Substitutions in an antibody Fv against an acyl carrier protein

The target was an acyl carrier protein from Actinomycetes.

Target sequence: MPASDKTLDDVAEQLVAIWKSVLKTSDIDPDSNLHDLGATSLAAVRIRSRVRAQLGKEIDIVALLEHPTPRELAVLVVDAPAWSGPQAWHQIEWTPGV

Starting Fv, numbered sequentially along each chain: VH: EVQLVESGGGLVQPGGSLRLSCAASGFNFDDYVMHWVRQAPGKGLEWLGEILAAFGITDYADSVKGRFTISADTSKNTAYLQMNSLRAEDTAVYYCARTSLLSDNEGFDYWGQGTLVTVSS VL: DIQMTQSPSSLSASVGDRVTITCRASQDISDYLAWYQQKPGKAPKLLIYSADTLQSGVPSRFSGSGSGTDFTLTISSLQPEDFATYYCQQYYTNPYTFGQGTKVEIK

Here is the predicted structure of the unmutated complex.
């Protein structure tokens, strides 16, 4: 069996909610395409950031644009690496090997 | 502790240029959109534009498009507002503010203290 | 551009009064609306986002309501420290725009 259909459906549903929030419209379903909706580069970055925060997953912007529906992206998100979390911006100490 | 500190304000003649800085601490620039907002003396608030520092993506209000440029240096956690062809109506207190990319709260949750720009002969 | 119109432009009220400020958008902005408080000589402070969600650290006497085009900020029992100018702001689409402000004076 591929990844659980329930798991993929759950992720796609969360991505629909993310689409609605970022694009500020309720007219989104799992097959709604970012390109057809006229989504901007900023919207794509906001979606990636929300996937990080809400799903704990790291997704490349290019991969997001190549899989521009909640259903398509859910397949990638399920298998995506974990997001390492926000980084401290003041890491300017002399740390060998980093 | 989140801090935003604007600097670079002062007196400038019409047609002149000025660069403002917004130094940020206590958060990662990459997770936020930085905004510039101004307030003319005794007047309301005007959004000027924004930058997504990690990607250099900007947007501007029509009133300043072509004259003002927003940039950022992520290694310094600092945003900039380059103001050119200044006019008397650009006289205002200039604020930087932030919004989170990580949540639905797109309110400007932290603002700097502001820096005064006066455009006068 | 979405125009935000506040009413009233100013008001004077007594400590303990219920104060209501309205904000109208020139088009449907759903609930993408924030309220700010600004005291003289200070930067604005976020009070409410998403039309009705209280920002952390803001006293519970502040509340927001509305959706679409008509929005309300309510102060249930006005306190002396609530003397300020209040601004609504839409963040539905760029350019983000603010109402002209409502000055609240304590009588």
């Amino acid at each position: 069996m591929p990844a659980s259909d329930k798991t993929l459906d759950d992720v796609a549903e969360q991505l629909v909610a993310i689409w609605k929030s970022v694009l500020k419209t309720s007219d989104i379903d799992p097959d709604s395409n970012l390109h057809d909706l006229g989504a901007t580069s900023l919207a794509a970055v906001r979606i990636r950031s929300r996937v990080r925060a809400q799903l704990g997953k790291e997704i490349d912007i290019v991969a997001l644009l190549e899989h521009p529906t909640p259903r398509e992206l859910a397949v990638l998100v399920v298998d995506a690496p974990a997001w390492s979390g926000p980084q401290a911006w003041h890491q300017i100490e002399w740390t060998p090997g980093v | 502790e989140v801090q935003l500190v604007e600097s670079g304000g002062g007196l400038v003649q019409p047609g002149g240029s000025l660069r403002l800085s917004c130094a940020a601490s206590g958060f990662n620039f990459d997770d936020y959109v930085m905004h510039w907002v101004r307030q003319a003396p005794g007047k309301g608030l005007e959004w000027l534009g924004e930058i997504l520092a990690a990607f250099g993506i900007t947007d501007y209000a029509d009133s300043v498009k072509g004259r003002f440029t927003i940039s950022a240096d992520t290694s310094k956690n600092t945003a900039y507002l380059q103001m050119n062809s200044l006019r008397a109506e650009d006289t205002a207190v200039y604020y930087c503010a932030r919004t989170s990319l990580l949540s639905d709260n797109e309110g400007f949750d932290y603002w700097g203290q502001g820096t005064l720009v006066t455009v006068s002969s | 551009d979405i125009q935000m119109t506040q009413s009233p432009s100013s008001l004077s009220a007594s400590v303990g009064d219920r104060v209501t400020i309205t904000c109208r958008a020139s088009q449907d902005i759903s609930d993408y609306l924030a309220w700010y408080q600004q005291k003289p000589g200070k930067a604005p402070k976020l009070l409410i986002y998403s039309a009705d969600t209280l920002q952390s650290g803001v006293p519970s006497r502040f509340s927001g309501s509305g959706s679409g085009t008509d929005f309300t900020l309510t102060i249930s029992s006005l306190q002396p420290e609530d003397f300020a100018t209040y601004y609504c702001q839409q963040y539905y689409t760029n350019p983000y725009t603010f109402g002209q402000g409502t000055k609240v004076e304590i009588k």

Every structure and binding outcome described here was predicted by computation, and none was measured.

1. The first mutant carried heavy-chain A54E in CDR-H2, where alanine had made no stable contact with the target. Predicted binding was greatly improved, and the substitution was kept. Glu54 formed a salt bridge with target Arg48, while heavy-chain Asn77 lost contact with target Trp89. The longer, acidic side chain probably helped by reaching a positive charge that alanine could not pair with.

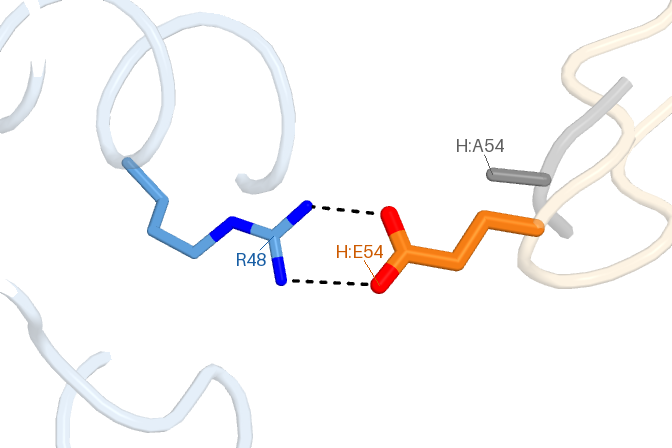
Heavy-chain A54E beside target Arg48, with the old side chain in gray, the new one in orange and the target in blue. Each close-up shows one of several predicted models, with close polar atoms joined by dashes; some don't hold up in repeat predictions, and the text doesn't count them.

2. Heavy-chain D31G/E54V/I57Y changed CDR-H1 and CDR-H2. Asp31 had grazed target Arg52 and Pro86, Glu54 had paired with target Arg48, and Ile57 had rested against target Ser41. The mutant was predicted to bind far worse and was discarded. It could not be placed reliably on the target. Losing the salt bridge plausibly contributed, but the effects of the substitutions could not be separated.

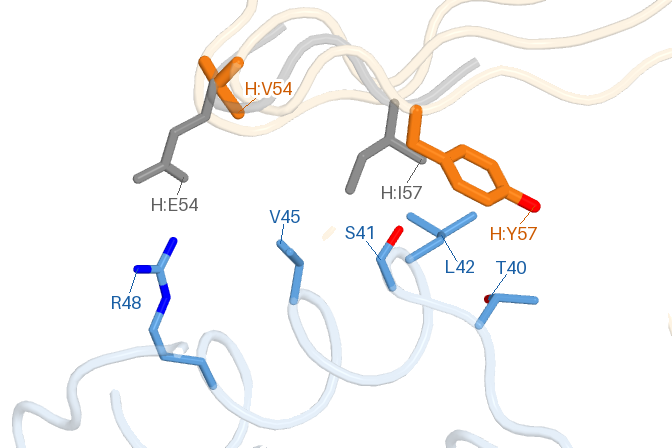
Heavy-chain I57Y and E54V with target Thr40, Ser41, Leu42, Val45 and Arg48.

3. Heavy-chain L101K in CDR-H3 was combined with light-chain Y92D/Y96T in CDR-L3. Leu101 had lain against target Arg46 and Tyr92 against target Lys24, while Tyr96 had brushed both. The calculation strongly disfavored the combination, which was dropped. No dependable binding orientation emerged. A lysine beside target Arg46 may have been repelled, although removing the aromatic rings could also have mattered.

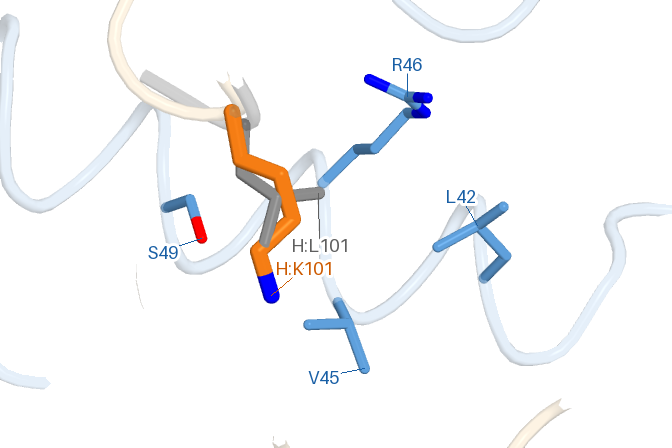
Heavy-chain L101K, overlaid on the earlier design's pose, with target Leu42, Val45, Arg46 and Ser49.

4. Heavy-chain E106Y replaced a CDR-H3 glutamate that had formed salt bridges with target Lys24 and Arg46. Predicted binding was reduced, so glutamate stayed. Tyr106 lay against the same residues, and light-chain Tyr92 exchanged its packing against target Lys24 for a backbone hydrogen bond. A neutral ring apparently could not stand in for a negative charge between these basic side chains.

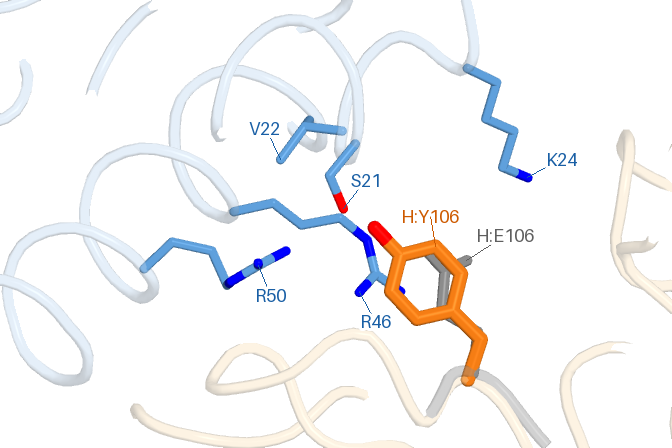
Heavy-chain E106Y with target Ser21, Val22, Lys24, Arg46 and Arg50.

5. Light-chain Y96F removed the hydroxyl from a CDR-L3 tyrosine at the fringe of target Lys24 and Arg46. Predicted binding was unchanged, and the substitution was not adopted. Phe96 made no persistent contact, suggesting that the hydroxyl had contributed little in this design.

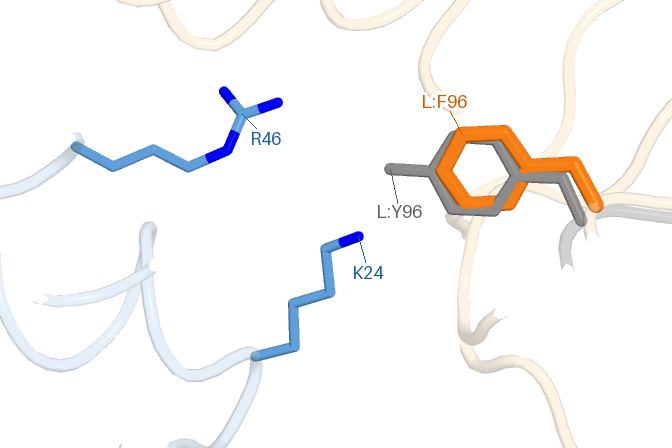
Light-chain Y96F with target Lys24 and Arg46.

6. Heavy-chain N28T altered a CDR-H1 asparagine that only skimmed target Gln87 in the best design so far. The substitution was predicted to be advantageous and was carried forward with A54E. Thr28 lightly touched target Pro86, and heavy-chain Ile57 gained contact with target Leu42. Heavy-chain Asp104, however, lost its hydrogen bond to target Ser21 and its salt bridge with target Arg50. These mixed changes did not explain the gain.

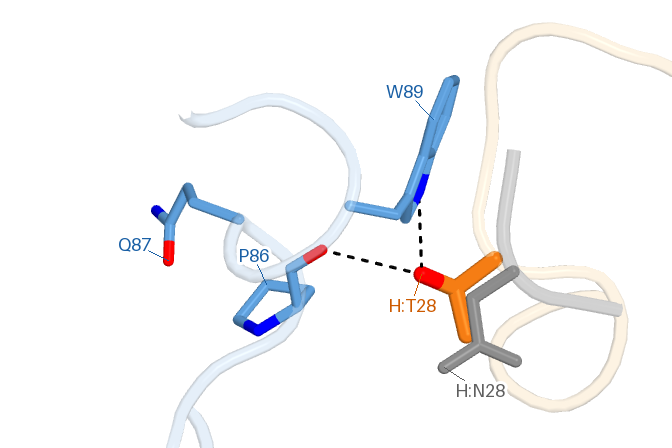
Heavy-chain N28T with target Pro86, Gln87 and Trp89.

7. Heavy-chain V33E put an acid in CDR-H1, where valine had made only glancing contact with target Leu42 and Arg46. The mutant was expected to be a weaker binder and was set aside. Glu33 packed against target Leu42, and both it and heavy-chain Glu50 paired with target Arg46. Heavy-chain Asp104 regained its earlier bonds, but heavy-chain Ser100 and Glu106 lost theirs to that arginine. The added acid may have crowded other carboxylates and competed for their partner.

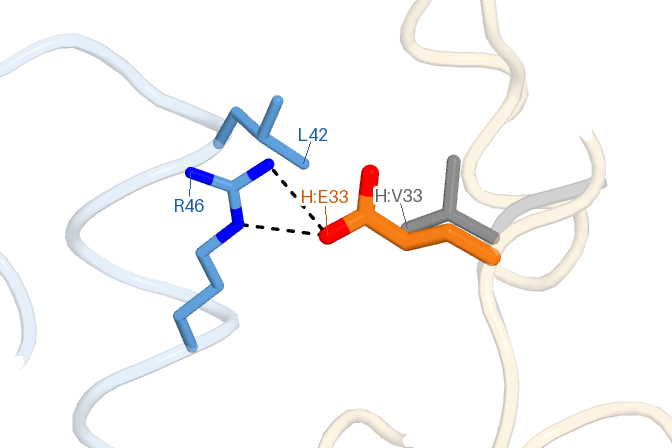
Heavy-chain V33E with target Leu42 and Arg46.

8. Heavy-chain L102G removed a CDR-H3 side chain that had nestled against target Ser49, Ala53 and Trp83. This was predicted to be severely damaging and was rejected. Gly102 made only faint contacts along the target helix and none with target Trp83. New salt bridges to target Arg50 and Arg52 elsewhere did not compensate. Glycine probably left a nonpolar surface uncovered and loosened the loop.

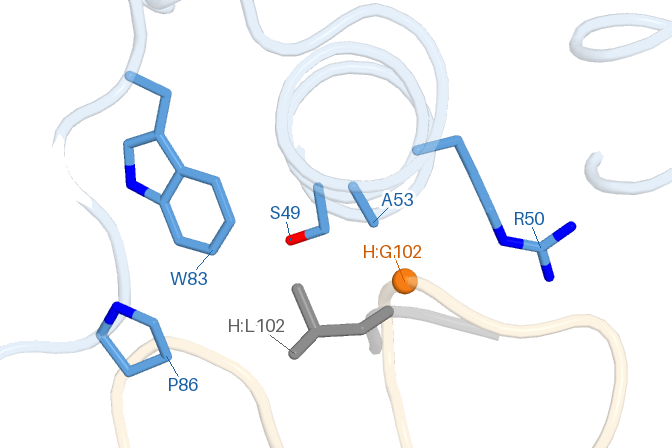
Heavy-chain L102G with target Ser49, Arg50, Ala53, Trp83 and Pro86.

9. Heavy-chain L102I exchanged the same leucine, seated on target Ser49, Ala53 and Trp83, for its isomer. The mutant was predicted to bind worse, and leucine was retained. Ile102 still met target Ser49 and Ala53 but no longer packed against Trp83. Since both side chains are hydrophobic, shape seemed to matter: isoleucine branches closer to the backbone.

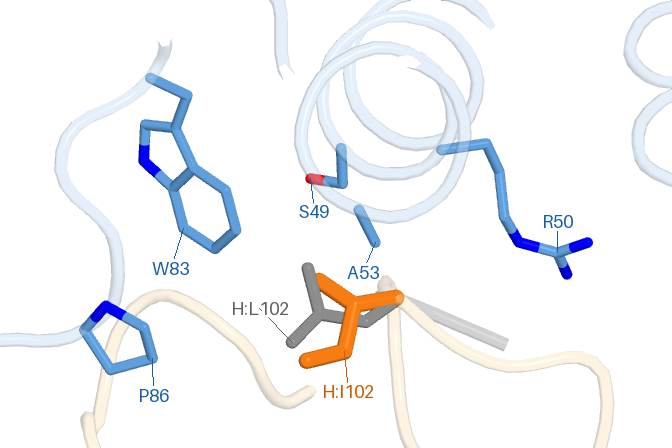
Heavy-chain L102I with target Ser49, Arg50, Ala53, Trp83 and Pro86.

10. Light-chain Y92F changed a CDR-L3 tyrosine that had leaned on target Lys24. It was predicted to be tolerated, without benefit, and was not kept. Phe92 preserved the contact, so the ring probably mattered more than the hydroxyl. Heavy-chain Asp104 recovered its bonds to target Ser21 and Arg50, to no evident advantage.

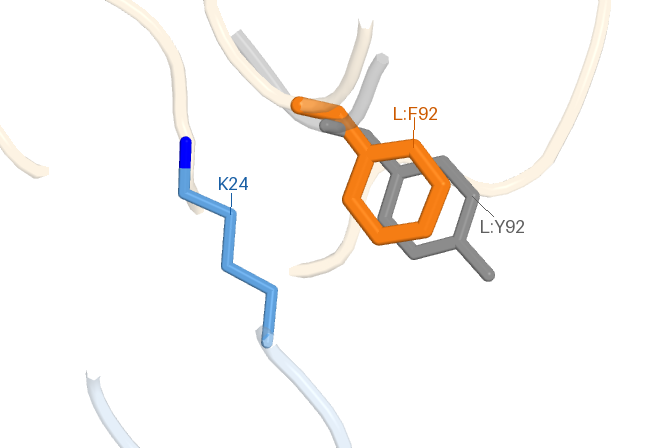
Light-chain Y92F with target Lys24.

11. Heavy-chain V33E/E50Y/L52V spanned CDR-H1 and CDR-H2. Val33 had grazed target Leu42 and Arg46, Glu50 had just reached target Leu42, and Leu52 had packed against target Leu42 and Val45. The calculation favored this mutant, which became the best design so far. Glu33 paired with target Arg46, Glu33 and Tyr50 both covered target Leu42, and Val52 kept only light contact. Heavy-chain Leu101 gained packing with target Val45, heavy-chain Glu106 a salt bridge with target Arg50, and light-chain Tyr96 a hydrogen bond to target Arg46. Because V33E alone had been disfavored, one or both CDR-H2 substitutions made the difference. Removing Glu50 may have relieved the crowding of negative charge.

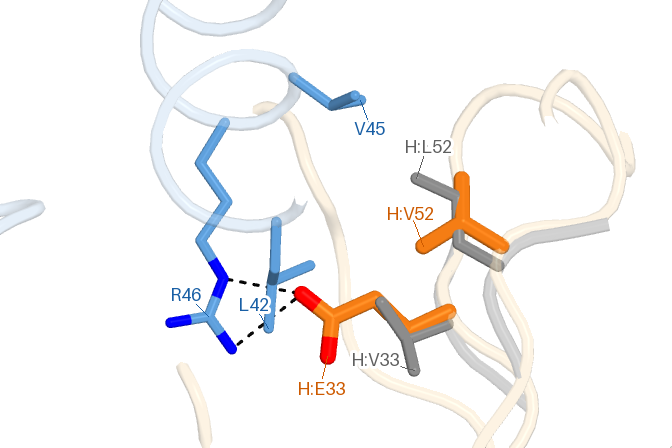
Heavy-chain V33E and L52V with target Leu42, Val45 and Arg46.

12. Heavy-chain I57D replaced the CDR-H2 isoleucine that had rested on target Ser41. Predicted binding was sharply reduced, and isoleucine stayed. Asp57 formed a hydrogen bond with the same serine, which probably could not repay the lost nonpolar packing and the cost of stripping water from a carboxylate.

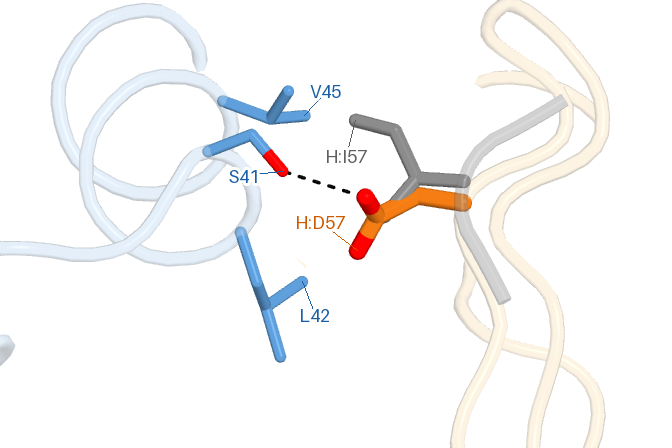
Heavy-chain I57D with target Ser41, Leu42 and Val45.

13. Heavy-chain G26S/F55L/E106Q altered each heavy-chain CDR. Gly26 had brushed target His90, Phe55 had covered target Val45 and Ile61, and Glu106 had paired with target Lys24, Arg46 and Arg50. The mutant was expected to be a much weaker binder and was dropped. The Fv shifted on the target: Ser26 skimmed target Trp89 and His90, Leu55 kept the phenylalanine's partners, and Gln106 held no stable contact. The lost charge was a likely cause, consistent with E106Y, but it was not isolated here.

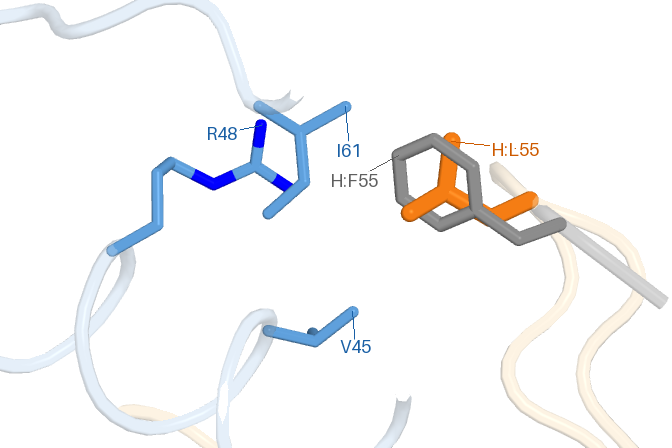
Heavy-chain F55L with target Val45, Arg48 and Ile61.

14. Light-chain Y32W enlarged a CDR-L1 ring that had lain against target Lys24. Predicted binding was essentially unchanged, so tyrosine remained. Trp32 kept that contact and also reached target Ser21. Either ring apparently gave the lysine's aliphatic stem an adequate surface.

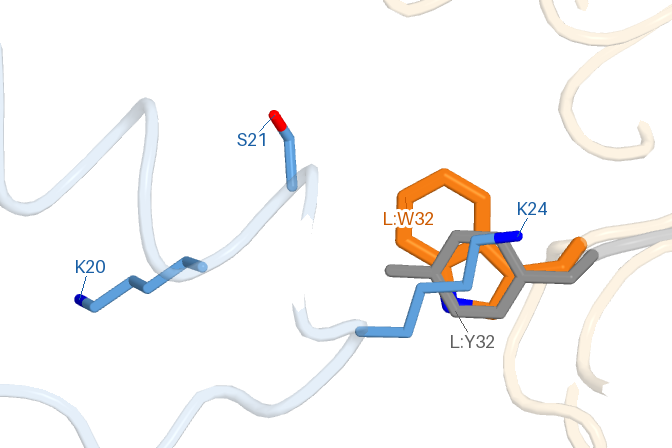
Light-chain Y32W with target Lys20, Ser21 and Lys24.

15. Heavy-chain F27Y/L101E/L102Y changed CDR-H1 and CDR-H3. Phe27 had grazed target His90, Leu101 had packed against target Val45 and Arg46, and Leu102 against target Ser49, Ala53 and Trp83. The set was predicted to be highly damaging and was discarded. Tyr27 had no lasting contact. Glu101 hydrogen-bonded to target Ser49, Tyr102 kept the leucine's partners and hydrogen-bonded to target Arg52, and both made backbone hydrogen bonds to target Arg50. These richer contacts did not account for the result, though burying polar groups in place of leucines may have been costly.

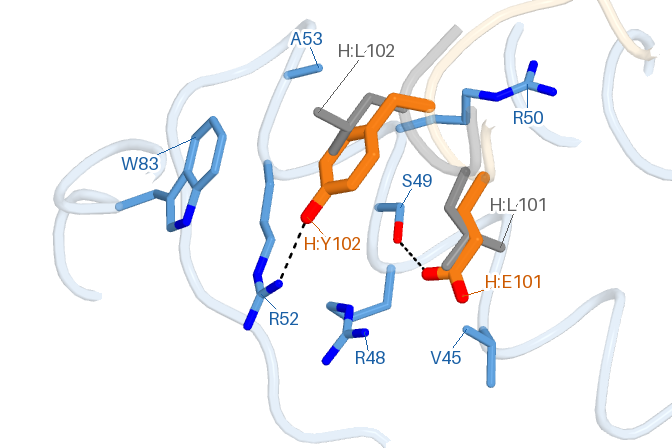
Heavy-chain L102Y and L101E with target Val45, Ser49, Arg50, Arg52, Ala53 and Trp83.

16. Light-chain Y96E replaced the CDR-L3 tyrosine that by then hydrogen-bonded to target Arg46. The substitution was predicted to be tolerated but brought no gain and was not adopted. Glu96 found no regular partner on the target. The hydrogen bond therefore seemed dispensable, and placing an acid near basic residues did not guarantee a salt bridge.

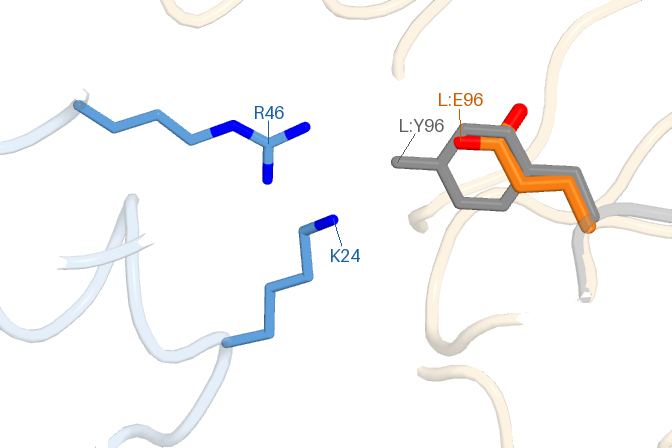
Light-chain Y96E with target Lys24 and Arg46.

17. Heavy-chain T28N/Y50E/V52L restored starting residues in CDR-H1 and CDR-H2 while leaving Glu33 in place. Thr28 had hydrogen-bonded to the backbone of target Gln87, Tyr50 had covered target Leu42, and Val52 had lightly touched target Leu42 and Val45. The mutant was predicted to bind much worse and was rejected. Asn28 lay against target Trp89 and Leu52 regained its packing, but Glu50 scarcely reached target Leu42, and heavy-chain Leu101 lost target Val45. As in mutant 7, having Glu33 and Glu50 together may have been unfavorable, and undoing N28T may have added to the loss.

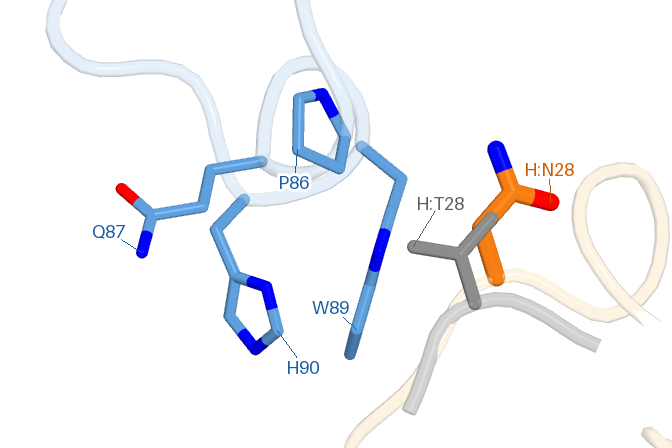
Heavy-chain T28N with target Pro86, Gln87, Trp89 and His90.

18. Heavy-chain E54R reversed the charge of the CDR-H2 residue paired with target Arg48. It was strongly disfavored by the calculation, and glutamate was retained. Arg54 sat close to target Arg48 and Arg52, heavy-chain Leu101 lost its packing against target Arg46, and heavy-chain Asp31 gained a salt bridge with target Arg52. Repulsion had probably replaced attraction at position 54, in keeping with the gain from A54E.

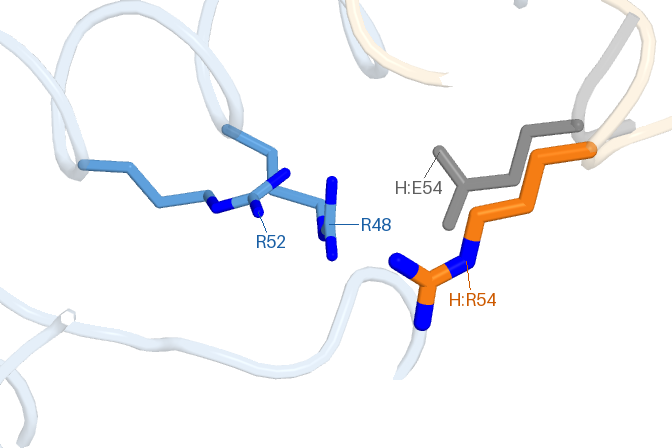
Heavy-chain E54R with target Arg48 and Arg52.

The best design overall was mutant 11, which carried heavy-chain N28T/V33E/E50Y/L52V/A54E and the original light chain. It was predicted to bind far better than the starting Fv, and its interface was modelled with confidence.

Final sequence: VH: EVQLVESGGGLVQPGGSLRLSCAASGFTFDDYEMHWVRQAPGKGLEWLGYIVAEFGITDYADSVKGRFTISADTSKNTAYLQMNSLRAEDTAVYYCARTSLLSDNEGFDYWGQGTLVTVSS VL: DIQMTQSPSSLSASVGDRVTITCRASQDISDYLAWYQQKPGKAPKLLIYSADTLQSGVPSRFSGSGSGTDFTLTISSLQPEDFATYYCQQYYTNPYTFGQGTKVEIK

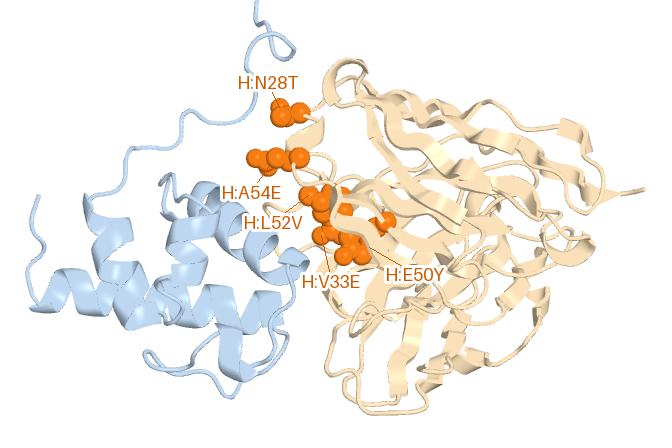
The whole final complex, with the target in pale blue, the binder in pale orange and side chains that differ from the start as orange spheres.

Overall, the predictions favored well-placed acids facing the target's basic residues, with nonpolar side chains covering the helical surface beside them. Heavy-chain Glu54 paired with target Arg48, and heavy-chain Glu106 with target Lys24, Arg46 and Arg50. Heavy-chain Glu33 also engaged target Arg46, but was favored only in the company of heavy-chain Tyr50 and Val52. Packing came from heavy-chain Tyr50 on target Leu42, heavy-chain Phe55 on target Val45 and Ile61, and heavy-chain Leu101 on target Val45 and Arg46, although none of these was changed alone. Single substitutions directly supported heavy-chain Ile57 against target Ser41, heavy-chain Leu102 against target Ser49, Ala53 and Trp83, and heavy-chain Thr28 near target Gln87. The light chain was more permissive, accepting other aromatic rings at positions 32 and 92 around target Lys24, and phenylalanine or glutamate at 96.

The predictions argued against a positive charge at heavy-chain position 54, a neutral residue at 106, an acid at 57, glutamates at both 33 and 50, and a smaller or differently branched side chain at 102. Extra hydrogen bonds and salt bridges did not rescue predicted binding when they came at the expense of well-fitted nonpolar side chains.